# Mutating a minibinder against a DpnD/PcfM family protein

The starting design was a helical minibinder of 93 residues, directed at a DpnD/PcfM family protein from Erysipelothrix. All structures and binding effects described here were computed, and none was measured.

Target: MIEQFIQYLNDNCTSLSSSQMKGSAIEYMRATFADASVISISCRCPALEEYFRFNVNIDEFAFCVLQHRNTFEYRLERFMSSYTVTVIVQETLEKVIRVSVKSNDSNDAKDRAYAIVSSKYRESEIVLSDSDFIDSDIIVENIEKD

Starting binder: SRRAERAAEQARNLAQARRIIAFLEQQIAELQAIADTDPQAKKDYLTLDYMKDMLQEYVAPNEAAGHPDEGESWEELLSQFTPSEQEILRQVN

Co-folded model of the target and the binder:
Amino acid sequence: MIEQFIQYLNDNCTSLSSSQMKGSAIEYMRATFADASVISISCRCPALEEYFRFNVNIDEFAFCVLQHRNTFEYRLERFMSSYTVTVIVQETLEKVIRVSVKSNDSNDAKDRAYAIVSSKYRESEIVLSDSDFIDSDIIVENIEKD
Amino acid sequence: SRRAERAAEQARNLAQARRIIAFLEQQIAELQAIADTDPQAKKDYLTLDYMKDMLQEYVAPNEAAGHPDEGESWEELLSQFTPSEQEILRQVN
């Protein structure tokens, strides 16, 4: 399958643009391999100065194809490793609440205000929203080779 | 809000990507007209078409995204071009 795909590209697609090649190659694979149901060709790859580079997915197979920028000939690149990366997106929301309380003692007043706000928050009478946003962070936590 | 600022930045980046795509489409058409007799023109239009294809792969998912942070970043896109290609992109200001 992969060898036939590369051979097809070299036989038919060396004079095509990347957008034309993608259309032609997908049509070929669907016509030739009845079981090839999920096919994609993407150019979103880290750059190479001497090659155009394409990510190819055909069902469970994932591989890269290179096209030389001067000869336009296609070849299989080595298999890429698969990784699972855990990324955490965090947003900090803050709402300032002013509460009037009656108390004999400033410490007791703080406790009463806390209880009031805590109760309203738990009962969804105080709800934080986009307007309460103060900061965000994106954290790469983990990477695992599959 | 900061979410509104990020959405505005993404909208600017998408508009810029579309301007670059339009510029590349024009240049590709001019190069294709002479590609049969000029091997350098063939190399050039294939390079420009590859760059256009990469930009379209940025634009299409980001237009479909419901949240501005669901799409790929502009910086991530730019890092995938060669230095030579990045120079071409800078000329389209």

The binder's second helix made most of the contacts. Its Leu46, Thr47 and Tyr50 lay against a patch formed by target Phe52, Phe54 and Phe72. Binder Asp49 hydrogen-bonded to target Ser17, Ser18 and Ser19, while binder Asp53 and Glu57 paired with target Lys22. Farther along, binder Glu72 and Glu85 formed salt bridges with target Arg44 and Arg69, respectively.

Each step was compared with the baseline, the best design up to that point.

## Step 1: Asp53 to Asn and Gln80 to Tyr

This pair ranked higher and became the baseline. In the second helix, binder Asn53 hydrogen-bonded to target Ser19, giving up the aspartate's bond to target Ser18 and salt bridge with target Lys22. In the third, binder Tyr80 lay against target Arg44 and Cys45 without the glutamine's hydrogen bonds. Binder Arg6 also gained a salt bridge with target Asp135. Neither mutation could be credited alone.

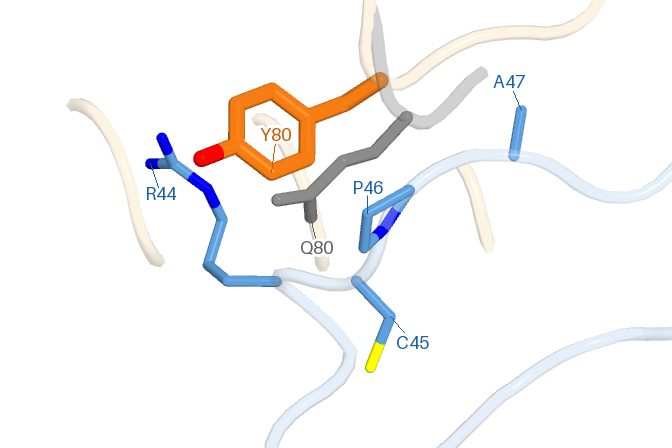
Gln80 to Tyr beside target Arg44, Cys45, Pro46 and Ala47, with the old side chain gray, the new one orange and target residues blue. Here and below, any dashes link polar atoms that lie close in one sampled model; the text follows the consensus of the predictions, so the two can differ.

## Step 2: Tyr80 to Trp and Thr82 to Tyr

Predicted affinity was lower, and both mutations were dropped. Binder Trp80 extended its contacts to target Pro46 and Ala47, and Tyr82, in a binder loop, added target Leu48. Elsewhere, binder Arg6 lost its salt bridge and binder Met54 left target Arg44. The larger rings may have gained local contact at the expense of the overall fit.

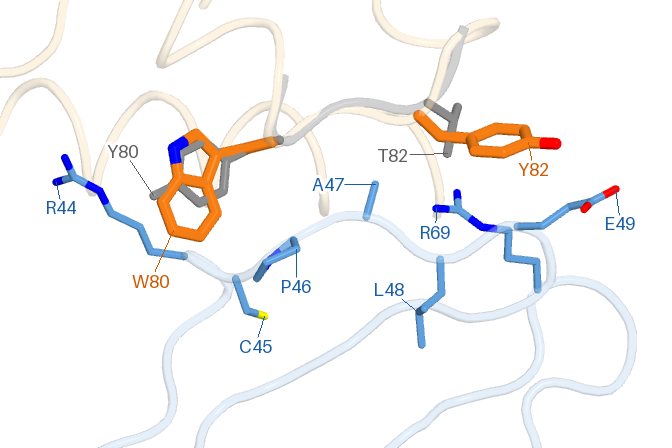
Tyr80 to Trp and Thr82 to Tyr along the target loop from Arg44 to Glu49.

## Step 3: Arg2 to Phe and Glu57 to His

These mutations were predicted to be severely damaging and were discarded. Binder Phe2, in the first helix, found target Phe133. Binder His57 still touched target Ser42 and Arg44, but lost the glutamate's salt bridge with target Lys22 and hydrogen bonds to target Ser42 and the backbone of target Cys43 and Arg44. A mostly neutral ring probably could not replace a carboxylate there.

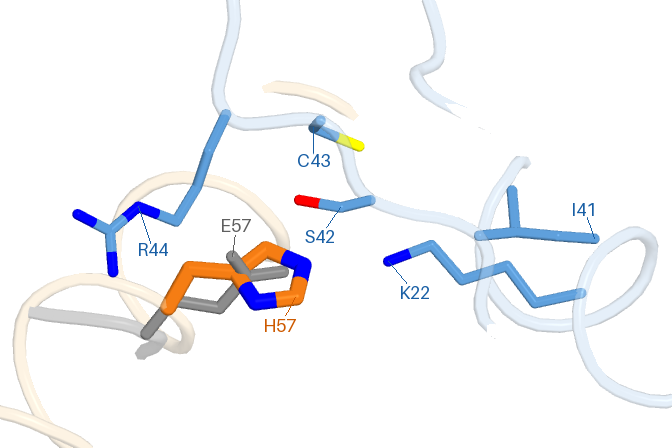
Glu57 to His near target Lys22, Ser42, Cys43 and Arg44.

## Step 4: Glu57 to Arg and Phe81 to Leu

The variant ranked far lower and was set aside. Binder Arg57 lost the glutamate's polar network and put a positive charge beside target Arg44. Binder position 81 only grazed target Ala47 with either side chain, making the charge reversal the likelier cause.

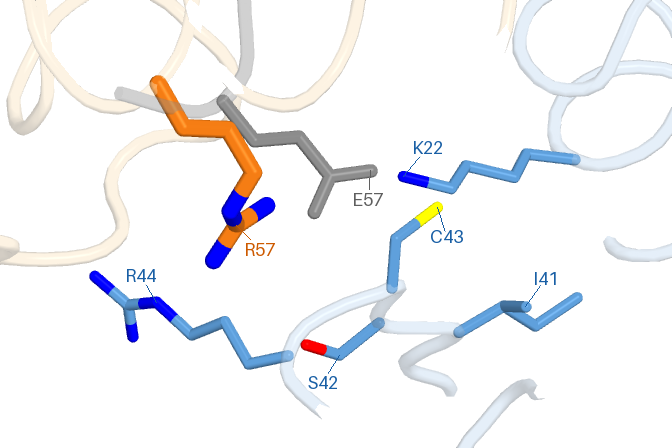
Glu57 to Arg near target Lys22, Ser42, Cys43 and Arg44.

## Step 5: Leu46 to Phe and Pro61 to Leu

The combination was computed to be favorable and joined the baseline. Binder Phe46 kept the leucine's contacts with target Ser17, Phe52 and Phe72, and added target Ser15 and Leu16. Binder Leu61 just brushed target Arg44. An aromatic ring suits this patch, and replacing proline can steady a helix, but the two contributions were not separated.

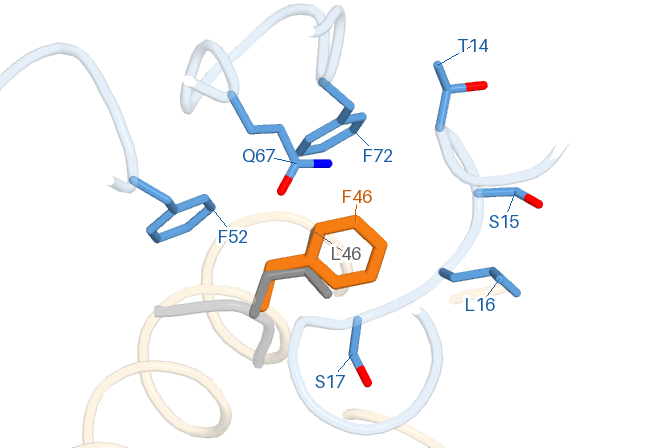
Leu46 to Phe among target Ser15, Leu16, Ser17, Phe52 and Phe72.

## Step 6: Arg6 to Glu and Lys52 to Glu

Predicted affinity was much lower, with no reliable placement of the binder, so the baseline stood. Binder Arg6 had only skimmed target Asp135 and Ser136, and binder Lys52 target Ser19. Such light contacts did not explain the result, although repulsion from target Asp135 or the shift in net charge may have contributed.

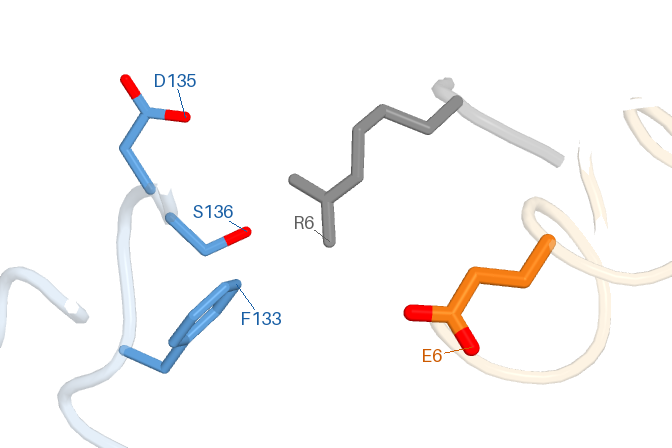
Arg6 to Glu, overlaid on the earlier design's pose, near target Phe133, Asp135 and Ser136.

## Step 7: Phe46 to Leu and Asp49 to Gln

This variant ranked lower and was not kept. Binder Leu46 retained only target Phe52 and Phe72. Binder Gln49 rested on target Ser17 but lost all the aspartate's hydrogen bonds to target Ser17, Ser18 and Ser19. A short carboxylate suits the hydroxyls and backbone amides at the start of this target helix, so its removal plausibly mattered.

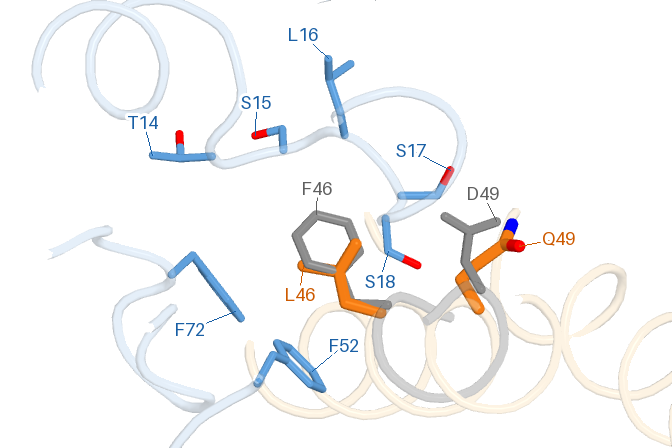
Phe46 to Leu and Asp49 to Gln near target Ser17, Ser18, Phe52 and Phe72.

## Step 8: Asp49 to Asn and Asn53 to Pro

Together these were computed to be unfavorable and were dropped. Binder Asn49, despite its aspartate-like size, also lost the serine hydrogen bonds, suggesting that charge mattered. Binder Pro53 gave up bonds to target Ser19 and Lys22 and may have distorted the helix. Binder Glu57 also switched its salt bridge from target Lys22 to target Arg44.

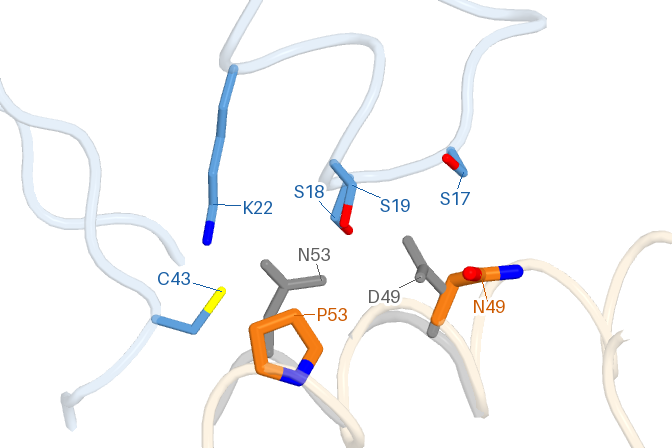
Asp49 to Asn and Asn53 to Pro facing target Ser17, Ser18, Ser19 and Lys22.

## Step 9: Tyr45 to Ile and Thr82 to Ile

The isoleucines were predicted to be tolerated, leaving the baseline in place. Binder Ile45 lost the tyrosine's contact with target Ser17, while binder Ile82 touched target Ala47 and Arg69 as well as Glu49. These changes either offset each other or mattered little.

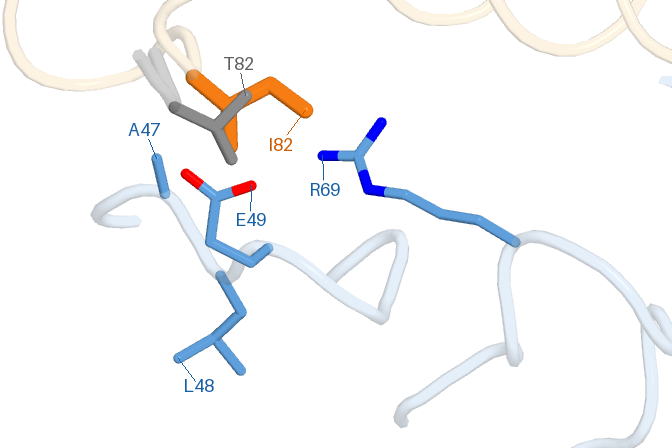
Thr82 to Ile near target Ala47, Leu48, Glu49 and Arg69.

## Step 10: Lys42 to Ile and Tyr50 to Lys

The pair was predicted to be damaging and was rejected. Binder Ile42 met target Phe72 as the lysine had. Binder Lys50 kept target Cys43 and Phe52, but lost the tyrosine's packing on target Arg53 and Phe54 and its hydrogen bond to that arginine's backbone. It also brought positive charge near target Arg69, making it the more probable culprit.

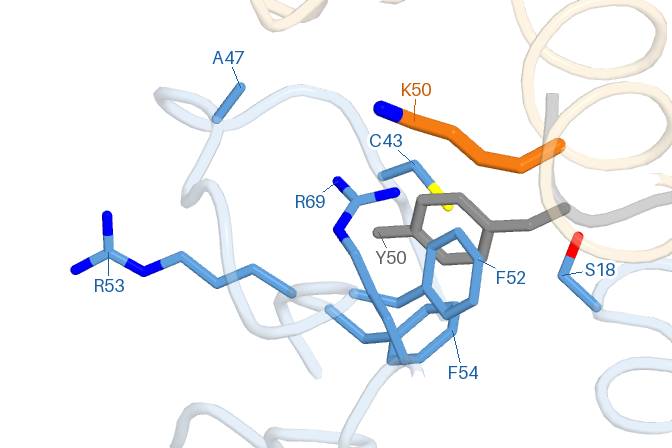
Tyr50 to Lys among target Cys43, Phe52, Arg53, Phe54 and Arg69.

## Step 11: Asn53 to Ile and Glu85 to Lys

Predicted affinity was far lower, and neither mutation was retained. Binder Ile53 pressed against target Ser18, Ser19, Lys22 and Cys43 but could not supply the asparagine's hydrogen bonds. In the fourth helix, binder Lys85 lost the salt bridge with target Arg69. Covering polar groups with hydrocarbon and reversing a charge could each have been costly.

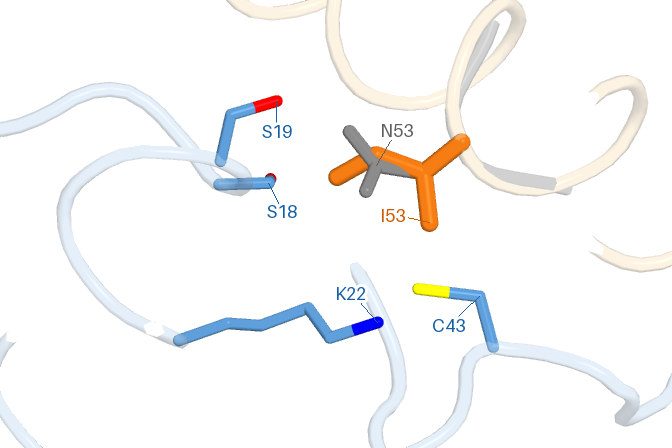
Asn53 to Ile against target Ser18, Ser19, Lys22 and Cys43.

## Step 12: Lys52 to Met and Tyr80 to Gln

The design ranked about level with the baseline, which stayed. Binder Met52 remained marginal to target Ser19. Binder Gln80 traded packing on target Arg44 and Pro46 for a hydrogen bond to the backbone of target Cys45. The ring thus seemed dispensable, cautioning against crediting it for the gain in step 1.

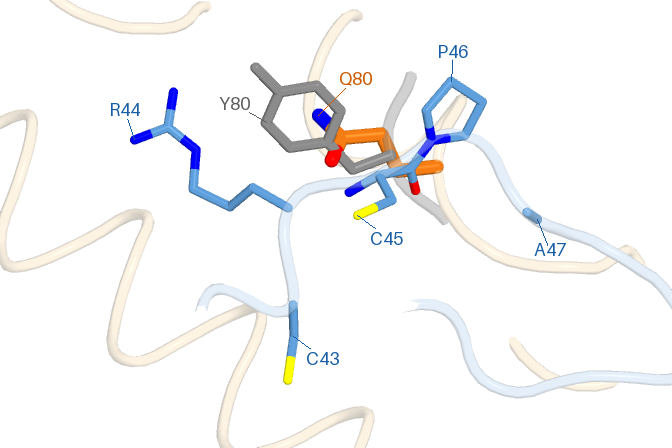
Tyr80 to Gln beside target Arg44, Cys45, Pro46 and Ala47.

## Step 13: Thr47 to Glu and Glu85 to Tyr

These were computed to be roughly neutral and were not adopted. Binder Tyr85 replaced the salt bridge to target Arg69 with a hydrogen bond. Binder Glu47 formed its own bridge to that arginine while still touching target Phe52, so relocating the acid may have compensated.

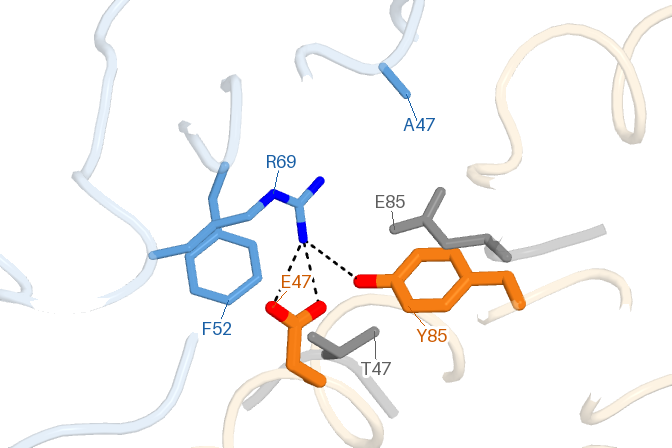
Thr47 to Glu and Glu85 to Tyr around target Ala47, Phe52 and Arg69.

## Step 14: Lys42 to Tyr and Leu61 to Gln

Predicted affinity was essentially unchanged, as was the baseline. Binder Tyr42 preserved the contact with target Phe72, and binder Gln61 gained packing and a hydrogen bond with target Arg44. The extra bond brought no evident benefit, perhaps because water competed for it.

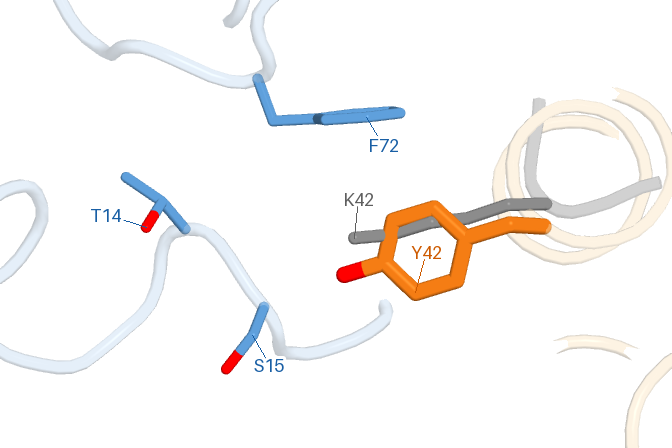
Lys42 to Tyr near target Thr14, Ser15 and Phe72.

## Step 15: Tyr45 to Phe and Phe46 to Ile

The pair was predicted to be tolerated but was not carried forward. Binder Phe45 still lay on target Ser17. Binder Ile46 held target Phe52 and Phe72 but lost target Ser15, Leu16 and Ser17, while binder Lys42 gained a hydrogen bond to target Ser15. Covering the target's phenylalanines seemed more important than having a ring at binder position 46.

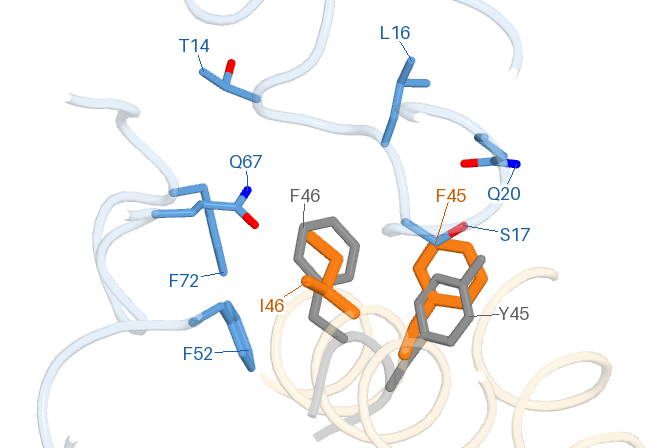
Tyr45 to Phe and Phe46 to Ile near target Leu16, Ser17, Phe52 and Phe72.

## Step 16: Arg6 to His and Glu85 to Asp

This variant ranked about the same, and the baseline remained. Binder His6 made no lasting target contact, suggesting that the arginine's light touch was expendable. Binder Asp85, though shorter than glutamate, kept the salt bridge with target Arg69.

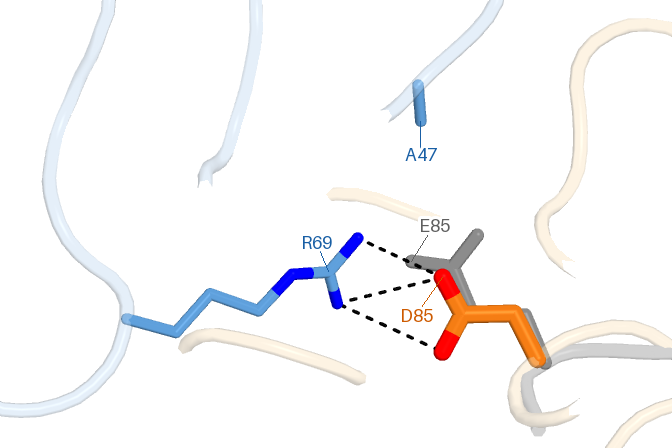
Glu85 to Asp near target Ala47 and Arg69.

## The final design

The best design came from step 5 and carried Leu46 to Phe, Asp53 to Asn, Pro61 to Leu and Gln80 to Tyr. It ranked higher than the start, and its interface was predicted with confidence.

Final binder: SRRAERAAEQARNLAQARRIIAFLEQQIAELQAIADTDPQAKKDYFTLDYMKNMLQEYVALNEAAGHPDEGESWEELLSYFTPSEQEILRQVN

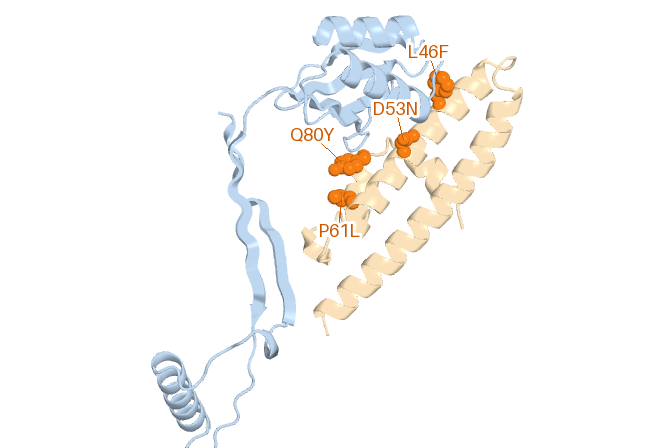
The whole final complex, with the target pale blue, the binder pale orange and side chains that differ from the start as orange spheres.

## What this target wants

Because mutations came in pairs, preferences at single positions remained inferences. The predictions favored a second helix with a hydrophobic residue at binder position 46, such as Phe or Ile, covering target Phe52 and Phe72, and binder Tyr50 combining ring packing with a hydrogen bond to the target backbone. Alongside these, they favored binder Asp49 at the target's serines, a small hydrogen-bonding residue such as Asn at binder position 53, and binder Glu57 between target Lys22 and the backbone of target Cys43 and Arg44. An acid within reach of target Arg69 appeared suitable from binder position 85 or 47, and binder positions 42, 45 and 61 looked permissive.

The predictions argued against removing the carboxylates at binder positions 49 and 57, placing positive charges near target Arg44 or Arg69, and putting Pro or Ile at binder position 53. They also disfavored bulkier rings at both binder positions 80 and 82, and reversing the charges at both 6 and 52.